The target is the anaerobic ribonucleoside-triphosphate reductase activating protein from Peptoniphilus, or possibly one domain of it. The site in question spans helices, strands and loops, with a mix of charged and nonpolar side chains. The binder is an antibody Fv.

Target sequence: MNYGNYAQIRPLDVANGPGIRVSVFVTGCSRKCKNCFNEPYQDPSYGDPWTEETTKTLIEYLSRPEVAGLTLLGGEPMENTWLHKVLADVKKEIPTSVWIYSGFTFEEILADPEKLKLLEACDVLVDGPFVEAKKNLKLAFRGSENQRILDIPKSLKAHKAIKKERDD

Starting design: VH: EVQLVQSGAEVKKPGASVKVSCKASGYQDEIHGISWVRQAPGQRLEWMGYISPTGRIIKYNEKFTGRVTITRDTSASTAYMELSSLRSEDTAVYYCARFVHQIILFSDDERDYWGQGTLVTVSS VL: DIQMTQSPSSLSASVGDRVTITCRASQDIFNMLNWYQQKPGKAPKLLLYYAFFSHSGVPSRFSGSGSGTDYTLTISSLQPEDFATYFCQQLSRLRLTFGGGTKVEIK

Predicted structure:
Amino acid sequence: MNYGNYAQIRPLDVANGPGIRVSVFVTGCSRKCKNCFNEPYQDPSYGDPWTEETTKTLIEYLSRPEVAGLTLLGGEPMENTWLHKVLADVKKEIPTSVWIYSGFTFEEILADPEKLKLLEACDVLVDGPFVEAKKNLKLAFRGSENQRILDIPKSLKAHKAIKKERDD
Amino acid sequence: EVQLVQSGAEVKKPGASVKVSCKASGYQDEIHGISWVRQAPGQRLEWMGYISPTGRIIKYNEKFTGRVTITRDTSASTAYMELSSLRSEDTAVYYCARFVHQIILFSDDERDYWGQGTLVTVSS
Amino acid sequence: DIQMTQSPSSLSASVGDRVTITCRASQDIFNMLNWYQQKPGKAPKLLLYYAFFSHSGVPSRFSGSGSGTDYTLTISSLQPEDFATYFCQQLSRLRLTFGGGTKVEIK
Repeated sequence: MNYGNYAQIRPLDVANGPGIRVSVFVTGCSRKCKNCFNEPYQDPSYGDPWTEETTKTLIEYLSRPEVAGLTLLGGEPMENTWLHKVLADVKKEIPTSVWIYSGFTFEEILADPEKLKLLEACDVLVDGPFVEAKKNLKLAFRGSENQRILDIPKSLKAHKAIKKERDD
Repeated sequence: EVQLVQSGAEVKKPGASVKVSCKASGYQDEIHGISWVRQAPGQRLEWMGYISPTGRIIKYNEKFTGRVTITRDTSASTAYMELSSLRSEDTAVYYCARFVHQIILFSDDERDYWGQGTLVTVSS
Repeated sequence: DIQMTQSPSSLSASVGDRVTITCRASQDIFNMLNWYQQKPGKAPKLLLYYAFFSHSGVPSRFSGSGSGTDYTLTISSLQPEDFATYFCQQLSRLRLTFGGGTKVEIK
């Protein structure tokens, strides 16, 4: 399995999930969202190739005591299913909670075996495409009202989307 | 059938050091990340530190202020915890444990493993 | 660090009673919470993980609920063998923290 590309790793991010997180912004997105927050990251050739050394650096960032977890976002993480190998390697070394942002819905992800494999390694999914007409800057951790913050283990057990109780 | 087997009970004088071993045994030789916790009589469990499977990540509870050293020998599938400058309040049962943080597993039998515990008694 | 506040510290109940034990975390732990049973002189035994999934071989009378900062262990019909200390553990950070425990005594 080959790695893909990433735009950046933010070692101390307070904007993309609860607490201080390490955020990985991957590149590549086939979705044509207008006014996407991360438009430059839609190009899969933008950024740098992920390597084994990148994974080692990520583990070191996640080992810091102030870090609450890992957030996957950027372009489209569910079009970067190689992230499953990265998460497996990280979790072998160090425990971490994982938030993932995707323009795909939970239901769409369930229908794709490779996307499901990545989802199973995550704890919280912020799903759904950004919809400009439903934009609401007051929302915690999401950009538009159609998007949901889902508890992945509960949703997978129930075979239906279950919202995380505290989405403020 | 993986087990964590700890070294035996120890009696120490104040100011001494103790080194507790934790050997992973069973079909698989791979040692997992190991946490060390202790439990003084009648007290809650208290985290002392962690060592990753490769030994690259080692973290300590700052309460022990440089008195704890955690190491591993990957060739022997063994982790060690050394606590120096012992005080009477360090009398406790010391556990090594592996905690599984992967939430969705296909086999629930691989959750956590605890060593049997090592009683360390610090008395004059 | 994440403080775990557990209540009650002890309780007495009869065989067949419903028992409820709570843990509150000082911040969101994302359901990364285990429940343990510990009998004197023994290592802890895992009951529930991820706040509500049962470990292999754990009787169905043990159930968990909650999210965010507030979590509950319920024993639906207390049995004589359930006389023990119960405690929670958060695993949302590398630094683990534990509840103070609840000693369950049978009347």

All structures and binding effects here are computed rather than measured. Numbering runs sequentially along each chain, not by an antibody scheme. Binder residues are labelled VH or VL, and the rest belong to the target. At the outset, the model cannot place the Fv on the target with confidence.

## Mutant 1: VH P53A

The model estimates that VH P53A, in CDR-H2, boosts binding. A defined pose appears, with a backbone-to-backbone hydrogen bond between VH Ala53 and Lys92. Proline has no amide hydrogen and restricts the main chain, so removing it plausibly lets the loop make this pairing. The change is kept.

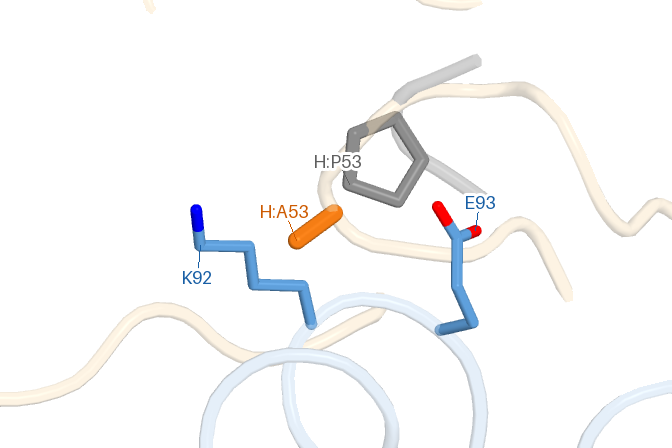
VH P53A beside Lys92 and Glu93, with the old side chain gray, the new one orange and target residues blue. Throughout, dashed lines are the polar contacts of just the one model drawn; the text follows the consensus of the predictions, so the two can differ.

## Mutant 2: VH Q102R

With VH Q102R, in CDR-H3, the binder is expected to bind about as tightly. The glutamine only grazes Lys91, whereas arginine packs against Lys91 and Ala121 and hydrogen bonds to the Glu120 backbone. However, it puts a positive charge next to that lysine, and VH Phe106 loses its packing on Leu156. Gains and costs may cancel, and the glutamine stays.

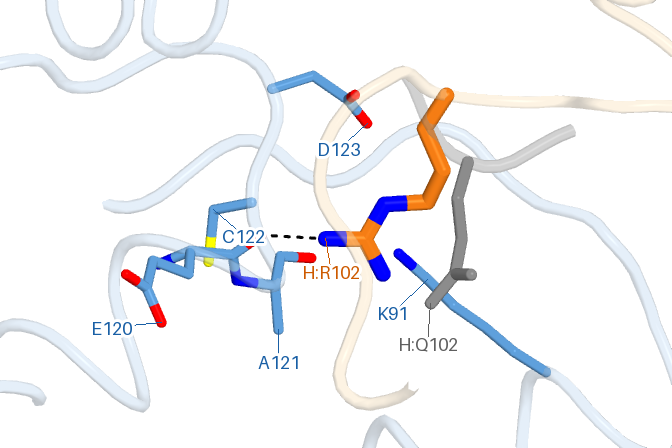
VH Q102R near Lys91, Glu120 and Ala121, with the old binder laid onto the new pose.

## Mutant 3: VH R56K and VH H101Y

The binder is changed by VH R56K in CDR-H2 and VH H101Y in CDR-H3, and the prediction is severe impairment. Beforehand, VH Arg56 brushes Glu93 and VH His101 packs on Pro95; afterwards there is no reliable pose. A bulkier tyrosine might crowd Pro95, but the two effects cannot be separated. Both changes are dropped.

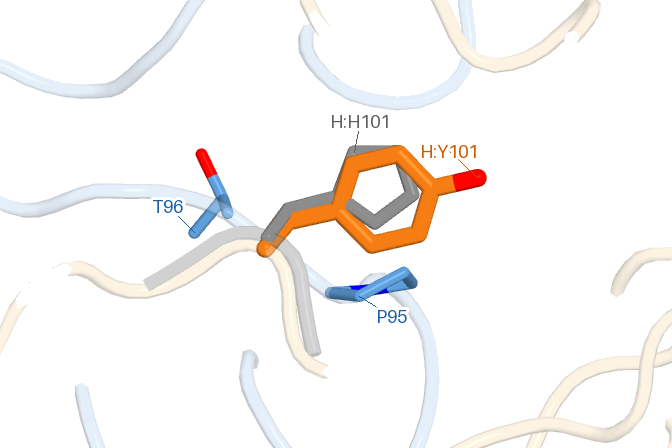
VH H101Y near Pro95 and Thr96, with the mutant laid onto the earlier pose.

## Mutant 4: VH Y50W and VL N31L

If VH Y50W and VL N31L are made, the binder is predicted to bind far worse. VH Tyr50, in CDR-H2, hydrogen bonds to the Glu93 backbone, while VL Asn31, in CDR-L1, has no steady contact. The mutant cannot be placed confidently. Losing the tyrosine hydroxyl is a reasonable suspect, though neither change is isolated and neither is kept.

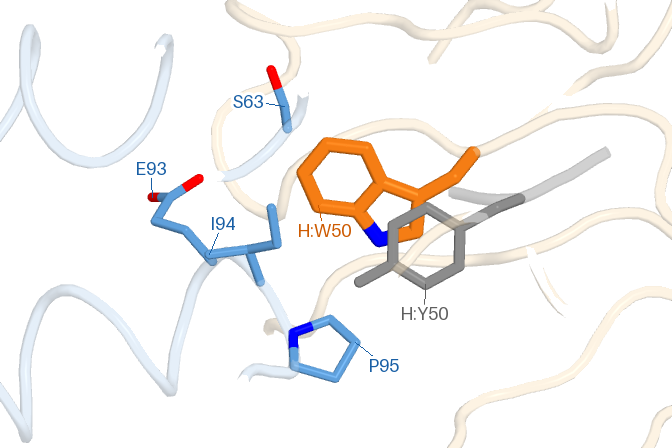
VH Y50W near Ser63, Glu93, Ile94 and Pro95.

## Mutant 5: VL F53V

Relative to the best design so far, VL F53V is predicted to bind worse. This CDR-L2 phenylalanine lightly touches Lys154, and valine makes no lasting contact. The pose also shifts, and VH Ile104 comes off Pro153. The ring may help seat the Fv more than its light contact suggests, and it stays.

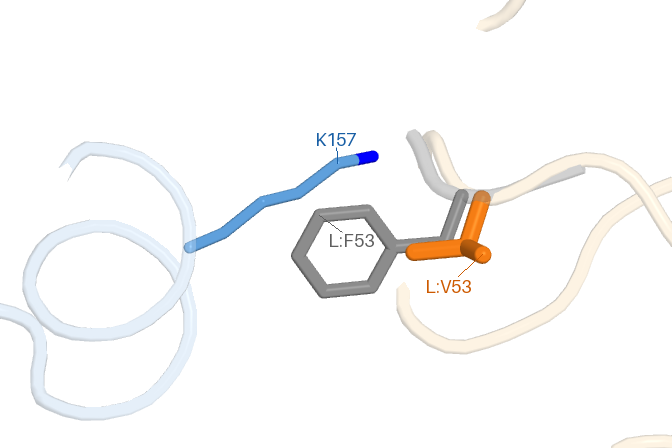
VL F53V near Lys157, with the old binder laid onto the new pose.

## Mutant 6: VH A53W

The model estimates that VH A53W diminishes binding. The backbone hydrogen bond to Lys92 disappears, leaving tryptophan just skimming that residue. Losing this bond is the likely cost, so alanine is retained.

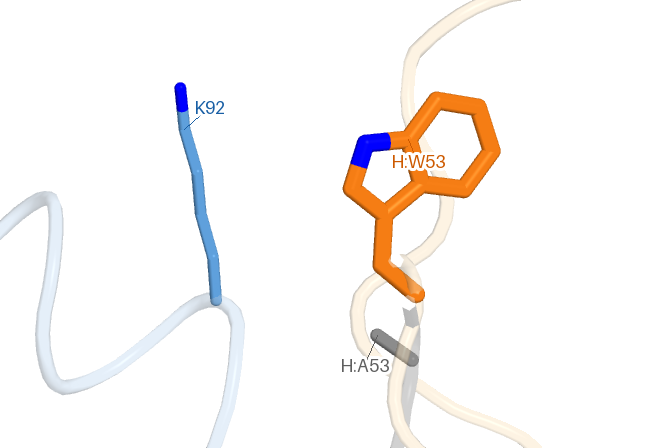
VH A53W beside Lys92.

## Mutant 7: VL R93G

With VL R93G, in CDR-L3, the binder is expected to bind less tightly. The arginine makes glancing contacts with Pro65, Val67 and Ala68, and with glycine the pose becomes uncertain. Removing the side chain and loosening the loop could both contribute. The change is discarded.

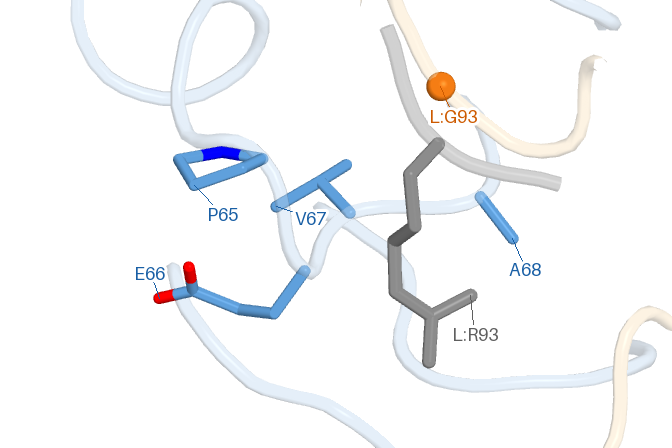
VL R93G beside the target stretch from Pro65 to Ala68.

## Mutant 8: VL F52R

The change VL F52R, in CDR-L2, brings a large predicted impairment. VL Phe52 has no steady contact at this stage, yet the arginine mutant has no dependable pose. The contacts do not explain this, and the phenylalanine stays.

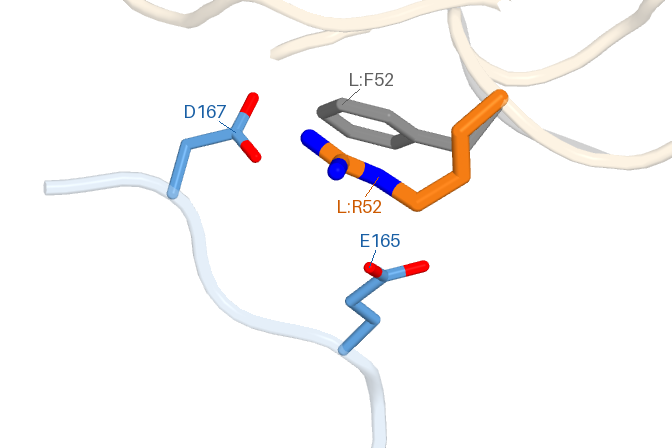
VL F52R near Glu165 and Asp167, with the mutant laid onto the earlier pose.

## Mutant 9: VL N31P

If VL N31P is made, the model expects worse binding. The asparagine has no stable contact, and proline adds only a faint touch on Lys164. Proline may constrain CDR-L1 unhelpfully, although the contacts show no clear cause. Asparagine is retained.

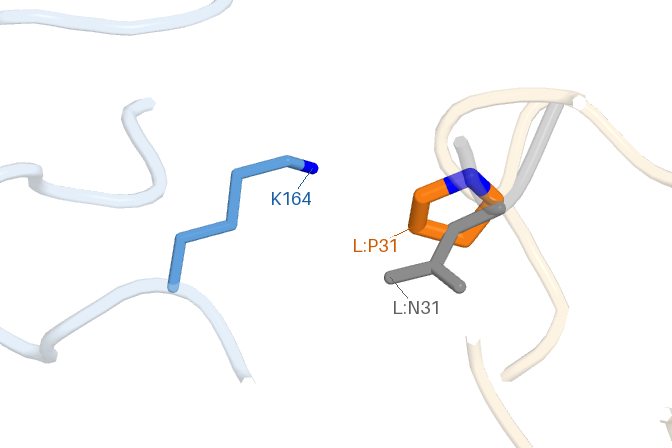
VL N31P near Lys164, with the old binder laid onto the new pose.

## Mutant 10: VH Q102S

Compared with the best design so far, VH Q102S is predicted to bind about the same. Serine grazes Lys91 just as glutamine does. Elsewhere, VL Phe30 gains packing on Ala68 while VH Phe106 loses it on Leu156. Side-chain length seems to matter little here, and the change is not adopted.

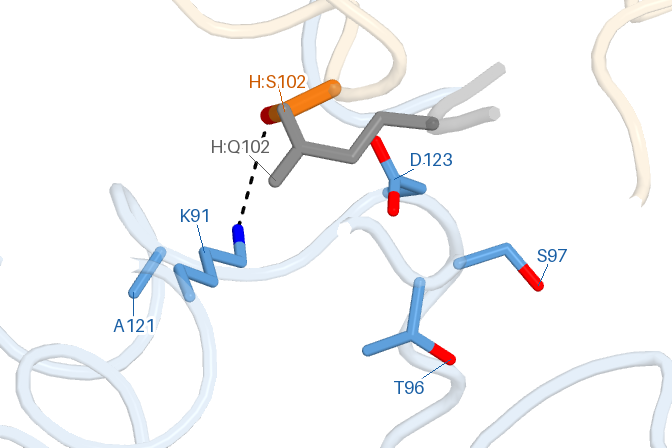
VH Q102S near Lys91, Ala121 and Asp123.

## Mutant 11: VL F52K

The model estimates that VL F52K sharply diminishes binding. As with arginine, replacing a ring that has no steady contact leaves no trustworthy pose. Positive charge may be unwelcome near the target's Lys154 and Lys164, or the ring may support the loop; these mutants cannot distinguish the two. Phenylalanine stays.

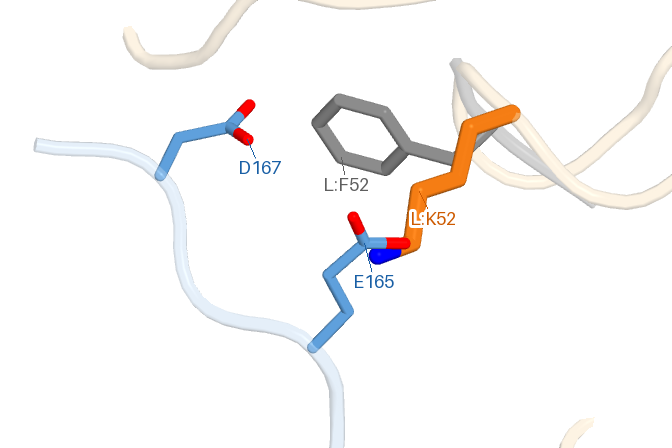
VL F52K near Glu165 and Asp167, with the mutant laid onto the earlier pose.

## Mutant 12: VL F30N

With VL F30N, in CDR-L1, the binder is expected to bind more tightly. Phenylalanine packs on Pro18, while asparagine only brushes Pro18 and Lys164, so the contacts alone do not account for the gain. Perhaps a polar group suits these surroundings better. This becomes the best design so far.

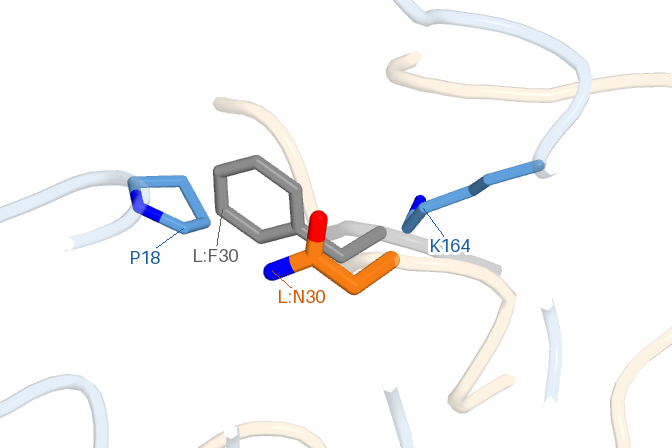
VL F30N near Pro18 and Lys164, with the old binder laid onto the new pose.

## Mutant 13: VL N30E

The binder is changed by VL N30E, and the predicted result is enhancement. Where asparagine barely reaches the target, glutamate packs on Pro18, forms a salt bridge with Arg21 and hydrogen bonds to Trp99. VH Ile104 also gains packing on Leu156. The longer, acidic side chain appears to reach donors that asparagine misses, and it is carried forward.

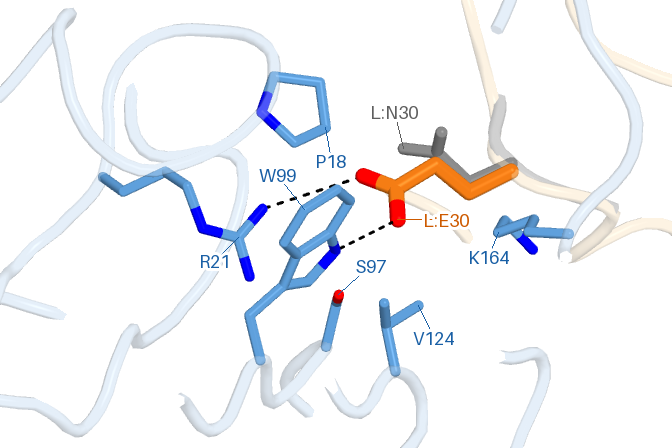
VL N30E near Pro18, Arg21, Trp99 and Lys164.

## Mutant 14: VL E30G

If VL E30G is made, the binder is predicted to bind worse. The contacts with Pro18, Arg21 and Trp99 all go, leaving a slight touch on Lys164. A salt bridge between VH Arg56 and Glu93 is lost too. This supports a real role for the glutamate side chain, which stays.

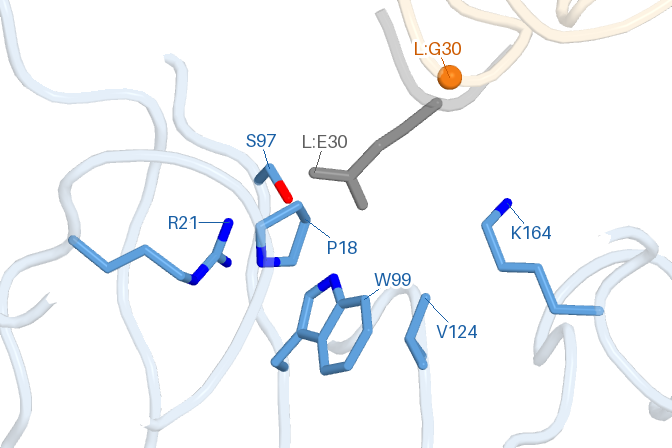
VL E30G near Pro18, Arg21, Trp99 and Lys164.

## Mutant 15: VH G33A and VH R56Y

Relative to the best design so far, VH G33A with VH R56Y is predicted to bind better. VH position 33, in CDR-H1, makes no steady contact either way. At VH position 56, arginine packs on Glu93 and forms a salt bridge with it; tyrosine keeps the packing, adds Ile59 and hydrogen bonds to Glu60. Elsewhere, VH Tyr50 gains packing on Pro95 and VH Lys59 bonds to the Ser63 backbone, while VL Glu30 loses its Arg21 salt bridge.

A ring with a hydroxyl seems well matched to this partly nonpolar, partly acidic helical surface, but the alanine could also help by shaping its loop. Both changes are kept, with shared credit.

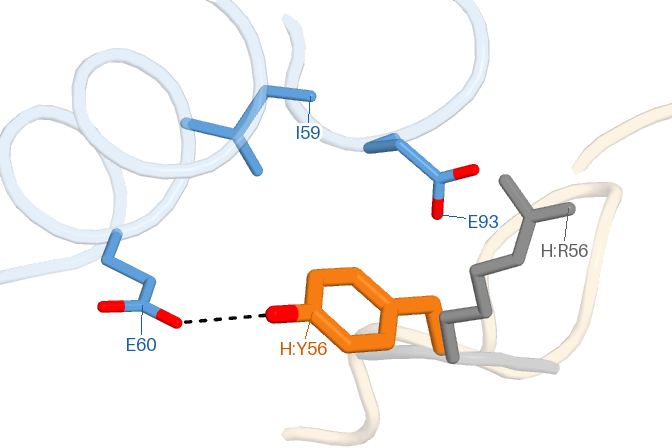
VH R56Y near Ile59, Glu60 and Glu93.

## Mutant 16: VH Q102T

The model estimates that VH Q102T leaves binding essentially unchanged. The glutamine now has no steady contact, and threonine merely grazes Lys91. Like arginine and serine, it suggests a tolerant position at the rim. Glutamine stays.

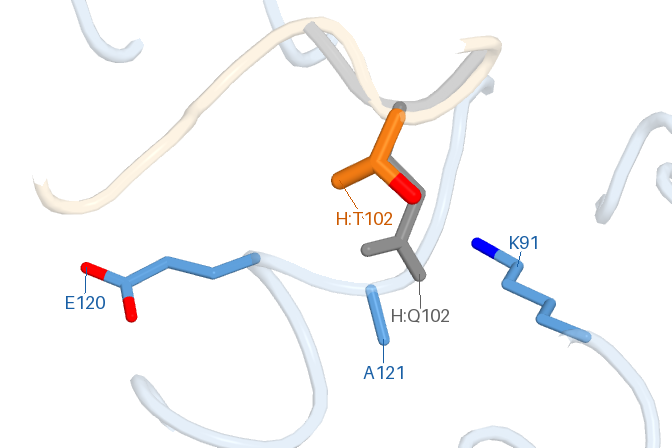
VH Q102T near Lys91, Glu120 and Ala121.

## Mutant 17: VH A53W

With VH A53W in this later background, the binder is expected to bind about as tightly. Unlike in mutant 6, the backbone hydrogen bond to Lys92 survives, and tryptophan also packs on that lysine. Together, the two results suggest that the bond matters more than side-chain size. Alanine is retained.

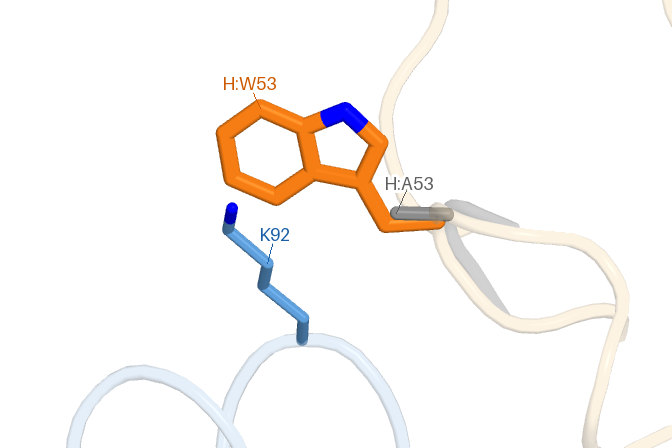
VH A53W beside Lys92 in the later background.

## The resulting design

The best design overall is mutant 15, which differs from the start by VH G33A, VH P53A, VH R56Y and VL F30E. It has a confidently modelled interface and is predicted to bind far better than the starting design.

Final design: VH: EVQLVQSGAEVKKPGASVKVSCKASGYQDEIHAISWVRQAPGQRLEWMGYISATGYIIKYNEKFTGRVTITRDTSASTAYMELSSLRSEDTAVYYCARFVHQIILFSDDERDYWGQGTLVTVSS VL: DIQMTQSPSSLSASVGDRVTITCRASQDIENMLNWYQQKPGKAPKLLLYYAFFSHSGVPSRFSGSGSGTDYTLTISSLQPEDFATYFCQQLSRLRLTFGGGTKVEIK

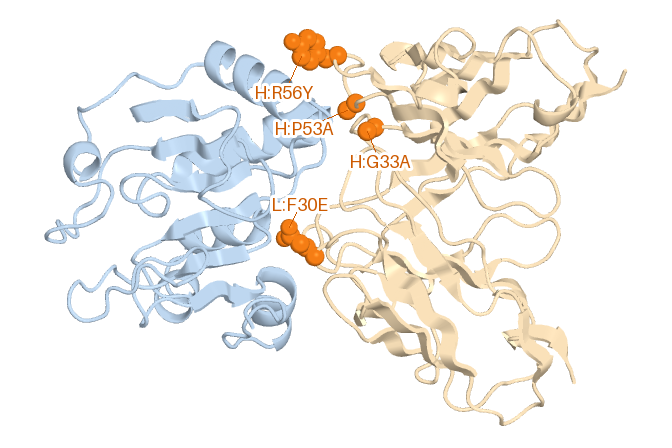
The whole final complex, with the target pale blue, the binder pale orange and side chains that differ from the start as orange spheres.

## What this target wants

The predictions favor a CDR-H2 built around Lys92 and Glu93. VH position 53 needs a backbone that can pair with Lys92, and alanine suffices. Hydroxyl-bearing VH Tyr50, Ser52 and Thr54 all hydrogen bond to Glu93. VH Tyr56 and VH Ile57 cover Ile59, with the tyrosine also bonding to Glu60, and VH Lys59 reaches Ser63. Next door, Pro95 takes packing from VH Tyr50, VH His101 and VL Leu94.

The helix from Pro153 to Lys157 is met by nonpolar side chains: VH Ile103 and Ile104, plus the rings of VL Tyr50, Phe52 and Phe53. Polar groups serve the adjoining surface, where VL Asn31 and VL Tyr50 bond to Asp151. At VL position 30 the model prefers glutamate, whose Trp99 hydrogen bond persists even without the Arg21 salt bridge.

The predictions argue against proline at VH 53 or VL 31, basic residues at VL 52, valine at VL 53, and glycine at VL 30 or VL 93. VH Y50W and VH H101Y are suspect, though each is tested only in a pair. VH 102 accepts every substitution tried, with no predicted gain.